# Fitting antibody loops to a charged surface of VPS39

A surface that mixes charged and nonpolar side chains poses a chemical dilemma: a binder gains by covering the nonpolar groups, but pays for stripping water from the charges beside them. The site considered here, on vacuolar sorting protein 39 (VPS39) of Arabidopsis thaliana, set hydrophobic strand residues among loops bearing lysine, arginine and glutamate.

Target sequence: PARIDAVESYGSKLFAGCYDGSLRIYSPPESSASDPSELHQETYVLEKTVAGFSKKPIVAMEVLASRELLLSLSESIAFHGLPNLETVAVITKAKGANAYSWDDRRGFLCFSRQKRVCVFKHDGGGGFVEVRDYGVPDTVKSISWCGENICLGIKKEYVILNTANGTLSEVFPSGRVAPPLVISLPSGELILGKENIGVFVDQNGKLLQTERICWSEAPTSIVIQNPYAIALLPRRVEVRLLRSPYPLIQTIVLQNIRRLVKSNNAV

Starting antibody Fv: VH: QITLKESGPTLVKPTQTLTLTCTVSGFSLSSYYVHWIRQPPGKALEWLGVIWSGGSTRYNAAFMSRLTITKDNSKNQVVLTMNNMDPVDTATYYCARDYYDWPGYYYYFDYWGQGTLVTVSS VL: DIQMTQSPSSLSASVGDRVTITCKASQDIDNYVAWYQQKPGKAPKLLIYDASNLETGVPDRFSGSGYGTDFTFTISSLQPEDIATYFCQQYDNLPLTFGQGTKLEIK

Predicted structure:
């Protein structure tokens, strides 16, 4: 009965990162390809448990398919080779990091720890090299690349960190209730959370469009799976088309964390 | 013509449940937050709660155990239900529209209803 | 909860006078303050938002200033139609809270 805090897919498999630090791997049942009947529920089967994958809860994961790496956030940030899960790198300076963003095009990692934002670059040989370290005025609540700069949710506002010179430019205040949430679009533009709405801005934090995406609650996370935006809400998942007027496609009611995490990945 | 109008009983006995309806016009409940605020005679305004455009609610903790706000977007109605009324709940009750502009909601009010006095007595 | 302490509680002034009302917040609320006018028997009307910005259609004799914890509302030249109760509201955090009001009378 391990609590699942992070889920990612790799090919046909699902990876589940657990509170106890274990990594669980699920596969579709063997008969799924040969049985067209909808009478069968397509229940993933636990294939393997990697006990002790990390010493602390795995709070986030990302499959970097083009690089055959699994990125995980627990006590620190670690990279494991796929499919065998051998340790490739552990970013020692990321001990205690609370958030990260990966720029796959450039091989850049940024993360926040306390009042710092740090940038590392993948050197192509499985190693990572520190590029820059920036001070920020408060603890970072949300972080995402926006082009070659970094958008941060700090306290109750959004700012953009210019990575060339370390300056912060104000965008706008976040919500009074919900903490900041920064989401990068494949285009490099951003969705910034403000209570239950998502506000679209360009890479400089300027108004991109007047239409907002509106959820029933304030999302705690949003995943972009073109053409869909998938929002995790307190008791449900809402899936909307990422195209004006952002119609609601599906609502998945949450009964426990394991089912929630599986439902998010099935989209 | 943006308007909000409160309607419901003006006299309620102690322990009874108050139900007030805010009927809005000139804007969509699917786009705007609506708040309930009350003003006891001679006292400061008290914020009761808000219903967000998406339907979720936030309540003042002091009233949370007996307060429910619901809405029907198609009927342009926001409903306040307050259980177990007491004479200290005597007040003028207002609904008010949250200001909405770039980049979103601000938690101050550009339009208020006229208000309805509710007296709680035996 | 953020307490908004408003002073004075009442004020009597002559037409043409400069009137000043203050609100003090129990904690730093940046500029997240609105000011309202409420005439007898009527709903409140928004005058000032973000501490200093004048709402559309509000006469420019009304103004506001302040940042952090101390906020000031001013009527530069009092008019007879300004008889009302004035109050501040913070919107930095929930629950939203209001000053107790200043009753303004013409003398």

Nothing was measured at the bench; all structures and effects on binding were computed. Numbering ran sequentially along each chain, without an antibody numbering scheme, and binder residues are labelled VH or VL. Each variant was built from and compared with the baseline, the best design up to that point.

## Variant 1

Against the target, the VH Y106→E / VL D50→W variant was predicted to perform better than the starting design.

Neither original residue had a stable contact. In CDR-H3, VH E106 formed salt bridges with target R176 and K194, plus a backbone hydrogen bond to R176. In CDR-L2, VL W50 rested against target P173. Meanwhile, the salt bridge of VL D92 switched from target R176 to K156. Charge pairing or added nonpolar contact could have supplied the gain, and both substitutions entered the baseline.

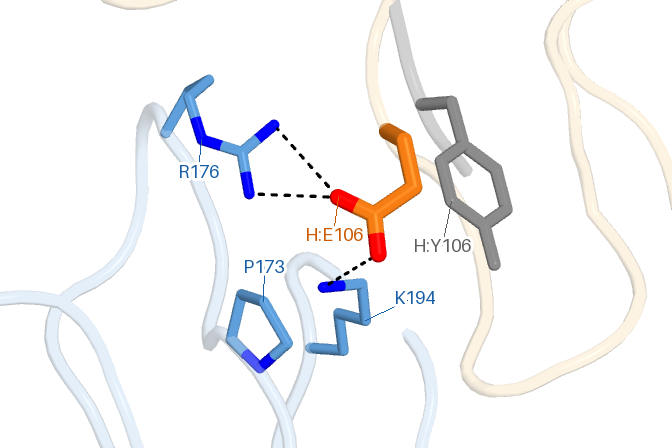
VH Y106→E is shown with target P173, R176 and K194, with the old side chain gray, the new one orange and target residues blue. These views use one predicted model apiece and draw its polar contacts as dashes; only those that persist from model to model count as bonds in the text.

## Variant 2

The modelled affinity of the VH S53→T variant seemed about the same as that of the baseline.

Serine and threonine both carry a hydroxyl, and each hydrogen-bonded to target N196 from this CDR-H2 position. The extra methyl group apparently added little, and serine stayed.

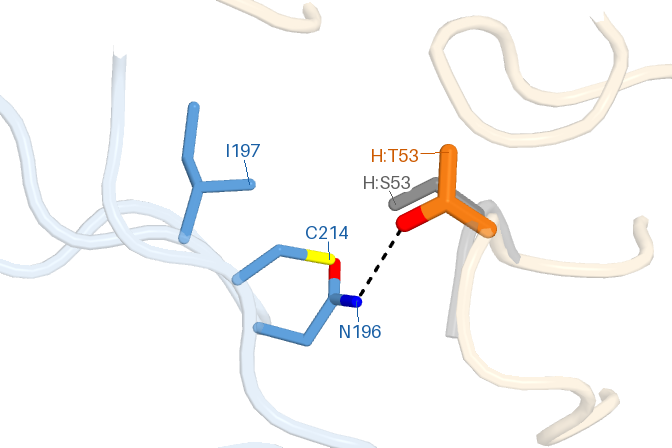
VH S53→T is shown with target N196, I197 and C214.

## Variant 3

Under VH Y100→W, the predicted affinity hardly moved.

Either aromatic ring lay against target R212, so the larger one found no new partner from this part of CDR-H3. Nearby, VH P103 gained contact with target V199 while VH W102 lost it, one of several shifts that may have cancelled out. Tyrosine was retained.

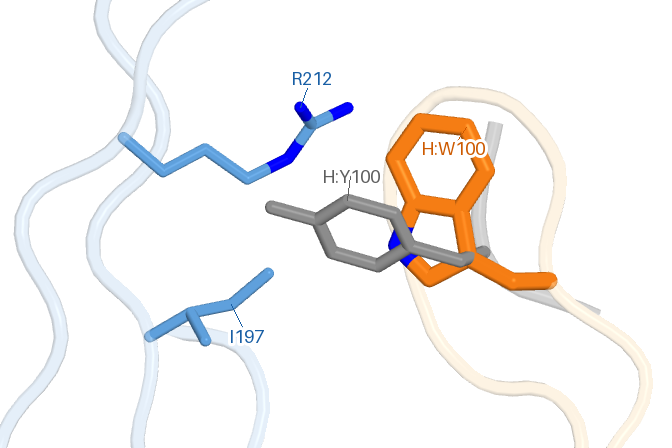
VH Y100→W is shown with target I197 and R212.

## Variant 4

For VH Y105→I / VL W50→D, binding was expected to hold roughly steady.

In CDR-H3, isoleucine kept the tyrosine's contact with target I197 and also reached K194. However, VL D50 gave up the contact with target P173, and VH E106 lost its bonds to target R176. Better packing plausibly offset these losses. The baseline was unchanged.

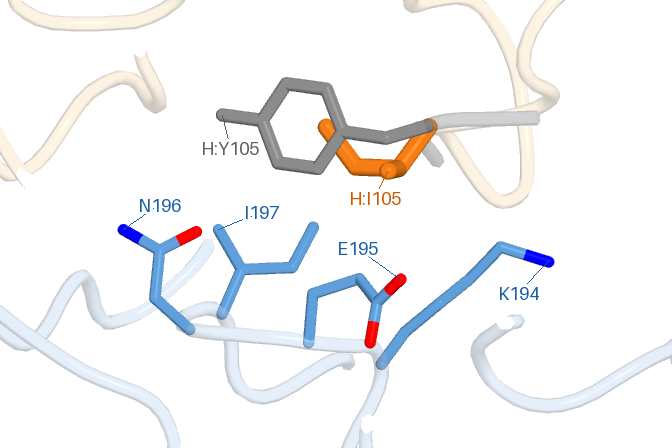
VH Y105→I is shown with target K194, E195, N196 and I197.

## Variant 5

The VH Y105→L / VH E106→Y / VL W50→D variant was predicted to perform on par with the baseline.

VH L105 lost touch with target I197 and only grazed K194, as did VH Y106. The glutamate's salt bridges and the tryptophan's contact with target P173 disappeared. This variant amounted to the starting design with leucine at VH 105, so matching the improved baseline suggested that leucine suited the position better than tyrosine. Its sparse contacts did not explain why. The variant was set aside.

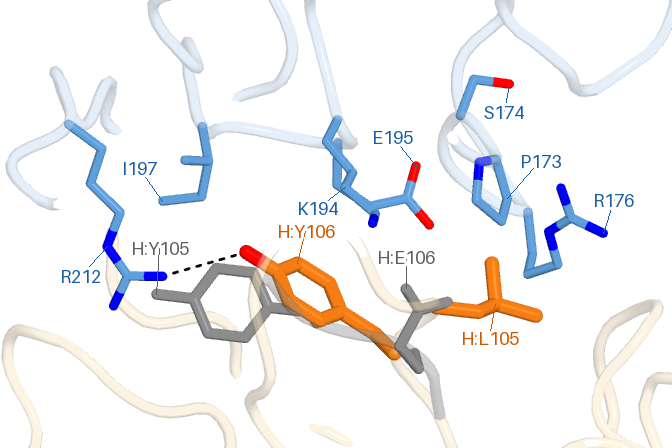
VH Y105→L / VH E106→Y is shown with target P173, S174, R176, K194, E195, I197 and R212, the old binder superimposed on the new pose.

## Variant 6

The computed affinity of the VH Y105→V / VH E106→Y variant appeared slightly higher than that of the baseline.

Where tyrosine had met only target I197, VH V105 nestled against K194, E195 and I197 and made a backbone hydrogen bond to K194. VH Y106 made no lasting contact in place of the glutamate's salt bridges. Elsewhere, VH S31 gained a backbone hydrogen bond to target R212, while VH Y100 and D101 lost contact with it.

Lysine and glutamate have hydrocarbon stems beneath their charged tips, and a compact valine may have fitted against these while letting the backbone approach. Valine was not tested alone, however. Both substitutions were carried forward.

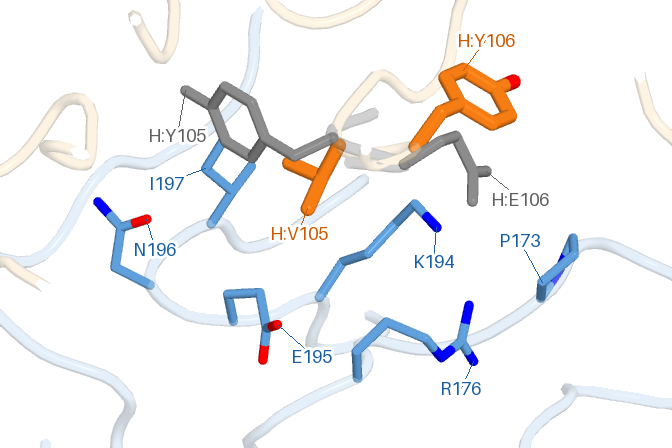
VH Y105→V / VH E106→Y is shown with target P173, R176, K194, E195, N196 and I197.

## Variant 7

Under VH Y33→H / VH W52→S / VH G104→Y, the predicted affinity moved sharply downward.

The complex could not be modelled reliably, so only the old contacts were informative. In CDR-H1, VH Y33 had touched target E195 and hydrogen-bonded to N196. In CDR-H2, VH W52 had covered target V177, E195, N196 and A218, an area too broad for serine. In CDR-H3, VH G104 had skimmed target K194 and R212, perhaps leaving no room for a ring. Any of the substitutions could have been responsible, and none was kept.

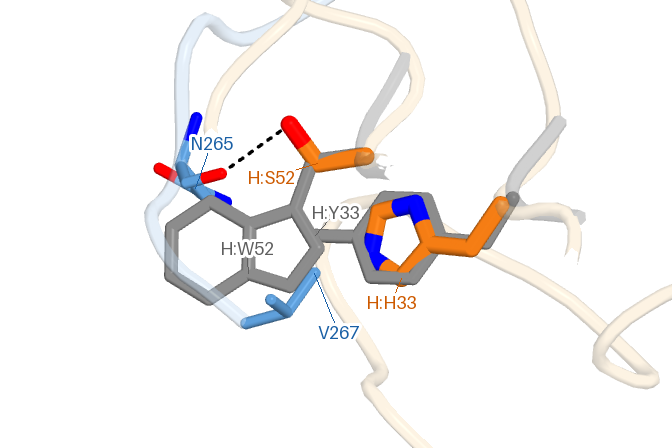
VH W52→S / VH Y33→H is shown with target N265 and V267, the old binder superimposed on the new pose.

## Variant 8

For VH Y106→E / VL W50→D, the model expected binding to fall slightly.

VH E106 replaced an unengaged tyrosine and paired with target K194, without the bridge to R176 seen in variant 1. VL D50 lost the tryptophan's contact with target P173, and VH W102 and P103 both parted from target V199. The added charge pairing seemingly did not repay the lost packing, and the baseline stood.

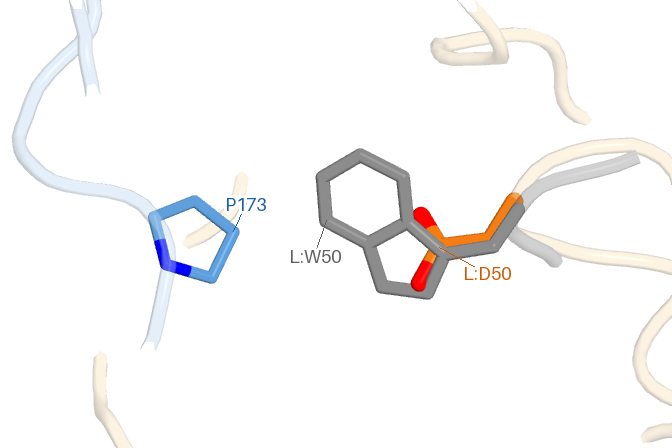
VL W50→D is shown with target P173.

## Variant 9

Against the target, the VH S31→D / VL W50→D / VL E55→Q / VL N93→D variant was predicted to perform slightly better than the baseline.

In CDR-H1, VH D31 preserved the backbone hydrogen bond to target R212. In CDR-L2, VL D50 again relinquished target P173, while VL 55 had no stable contact before or after. In CDR-L3, VL D93 traded a hydrogen bond to target K156 for glancing contacts with K156 and R176, and the salt bridge of neighbouring VL D92 moved from target K156 to R176.

These contacts did not clearly explain the gain, although aspartates near basic target residues may have added longer-range attraction. All four substitutions passed into the baseline, with no one of them shown to be the cause.

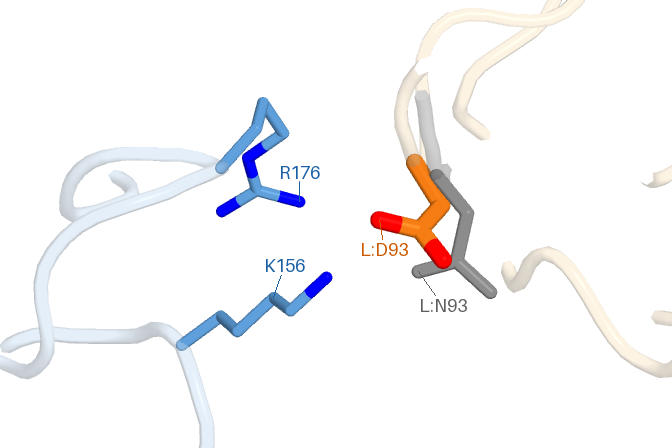
VL N93→D is shown with target K156 and R176.

## Variant 10

The predicted affinity of the VH D31→N / VH D101→E variant was much the same as that of the baseline.

VH N31 kept the hydrogen bond to target R212, which was made through the backbone and so needed no particular side chain. At VH 101 in CDR-H3, neither acid engaged the target steadily. Neither substitution was adopted.

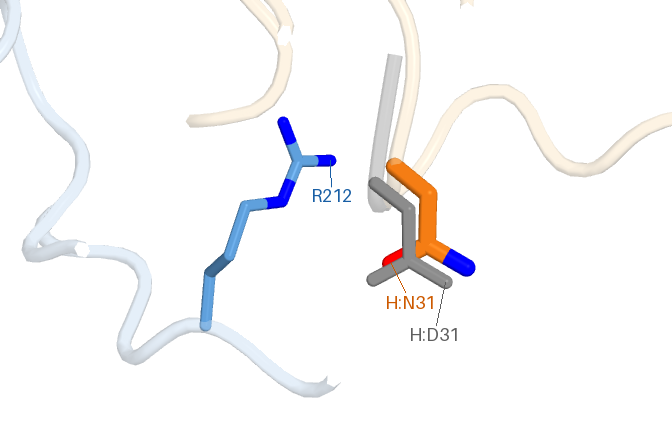
VH D31→N is shown with target R212.

## Variant 11

Under VH G104→H / VL Y32→D, the modelled affinity dropped steeply.

Unlike the lightly touching glycine, VH H104 pressed against target F172 and K194 and hydrogen-bonded to K194. In CDR-L1, VL D32 formed a salt bridge with target R176 but sacrificed the tyrosine's packing against P173 and R176. VH W102 also shifted from target F172 and V201 toward Q209 and T210. The new contacts probably could not compensate for disrupted aromatic packing, though the two substitutions' effects could not be separated. Both were discarded.

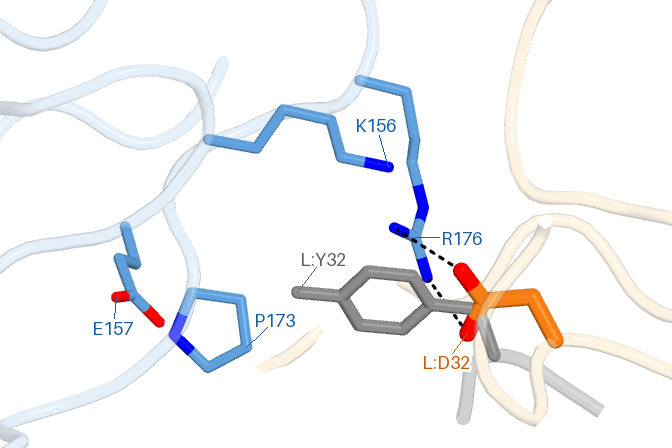
VL Y32→D is shown with target K156, E157, P173 and R176.

## Variant 12

For VH D31→N alone, binding was expected to stay about level.

The backbone hydrogen bond to target R212 persisted, and VH G104 gained one to target K194 without evident benefit. This isolated test suggested that negative charge at VH 31 mattered little. Aspartate remained in the baseline.

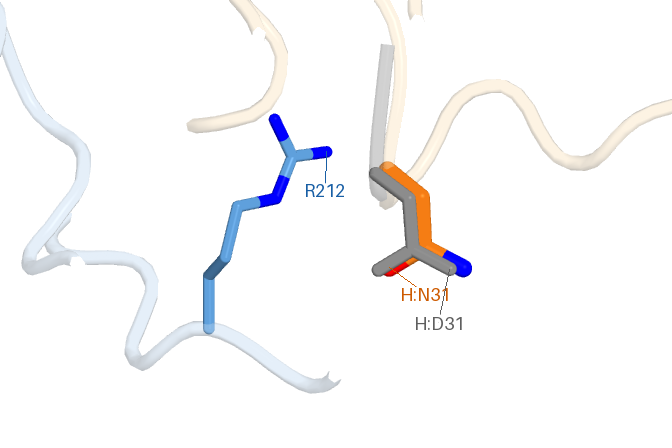
VH D31→N is drawn with target R212.

## Variant 13

The VL D50→E variant was predicted to perform about as well as the baseline.

Lengthening this CDR-L2 side chain preserved its charge and still produced no stable contact. A new salt bridge from VL D30 to target K155 and a backbone hydrogen bond from VH G104 to target K194 brought no apparent advantage. The substitution was not retained.

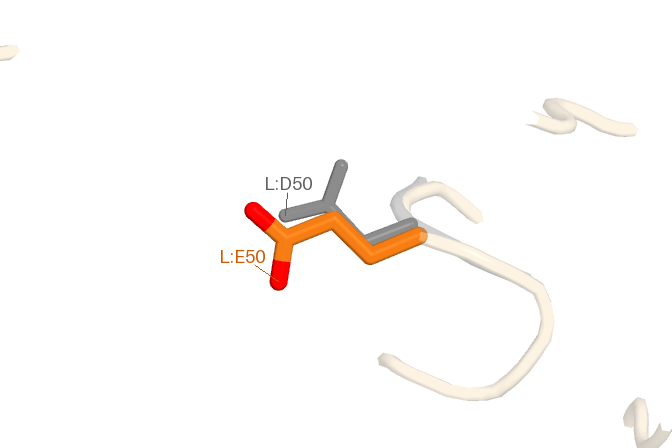
VL D50→E is shown with no target residue near enough to draw.

## Variant 14

The computed affinity of the VH W52→N / VH G104→S / VH V105→E variant appeared far lower than that of the baseline.

No trustworthy arrangement of the complex emerged. Asparagine lacked the broad ring that had spanned target V177, E195, N196 and A218. Serine may have restricted CDR-H3 where glycine had passed close to target K194 and R212. Glutamate put a negative charge where valine had met target I197 and the acidic E195. Each was a plausible cause, and all were rejected.

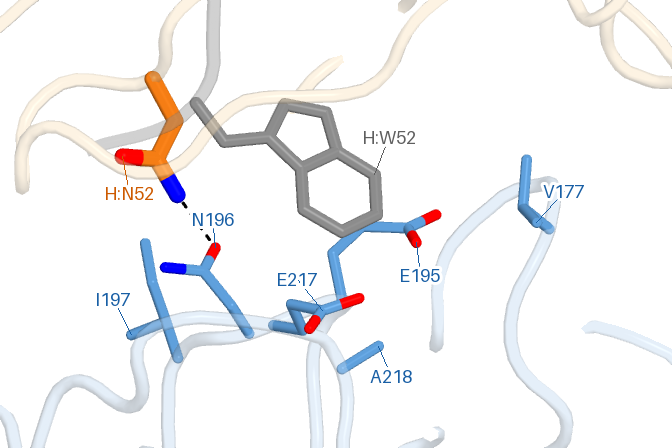
VH W52→N is shown with target V177, E195, N196, I197, E217 and A218.

## The resulting design

Variant 9 was the best design overall, predicted to bind far better than the start and with a confidently modelled interface. Its net substitutions were VH S31→D / VH Y105→V / VL E55→Q / VL N93→D, since both changes from variant 1 had been reversed.

Final sequence: VH: QITLKESGPTLVKPTQTLTLTCTVSGFSLSDYYVHWIRQPPGKALEWLGVIWSGGSTRYNAAFMSRLTITKDNSKNQVVLTMNNMDPVDTATYYCARDYYDWPGVYYYFDYWGQGTLVTVSS VL: DIQMTQSPSSLSASVGDRVTITCKASQDIDNYVAWYQQKPGKAPKLLIYDASNLQTGVPDRFSGSGYGTDFTFTISSLQPEDIATYFCQQYDDLPLTFGQGTKLEIK

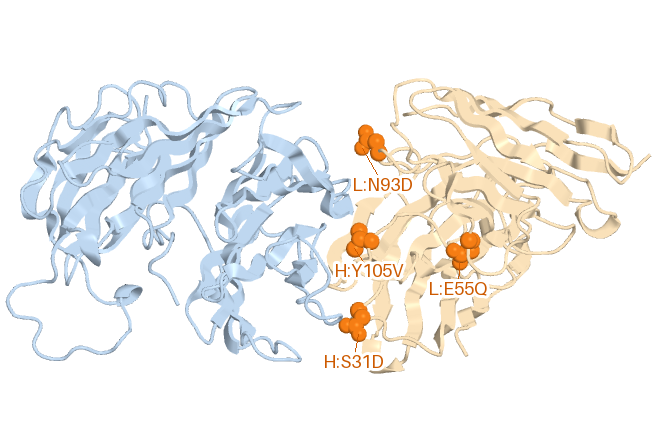
The whole final complex is shown with the target pale blue, the binder pale orange and side chains that differ from the start as orange spheres.

## What this target wanted from a binder

The predictions favored designs with two large aromatic contacts: VH W52 across target V177, E195, N196 and A218, and VH W102, supported by VH P103, on the hydrophobic patch of target F172, V199, V201 and L207. They also favored an aliphatic residue at VH 105, with valine against target K194, E195 and I197 in the best design.

Around this core, the hydroxyl-bearing VH Y33 and S53 hydrogen-bonded to target N196, as VH Y107 did to target E195. The ring of VL Y32 covered target P173 and R176. Complementary charges paired VL D92 with target R176 and VH R58 with target E217. Several of these positions were never varied, so their roles rested on modelled contacts alone. Conservative substitutions at VH 31, 53, 100 and 101 and at VL 50 made little predicted difference.

Every large predicted loss combined removal of an interface aromatic with replacement of VH G104, so the cautious course was to avoid both. Extra salt bridges were no dependable route to improvement. On this charged surface, the predictions favored preserving close nonpolar packing and adding charge only where that packing survived.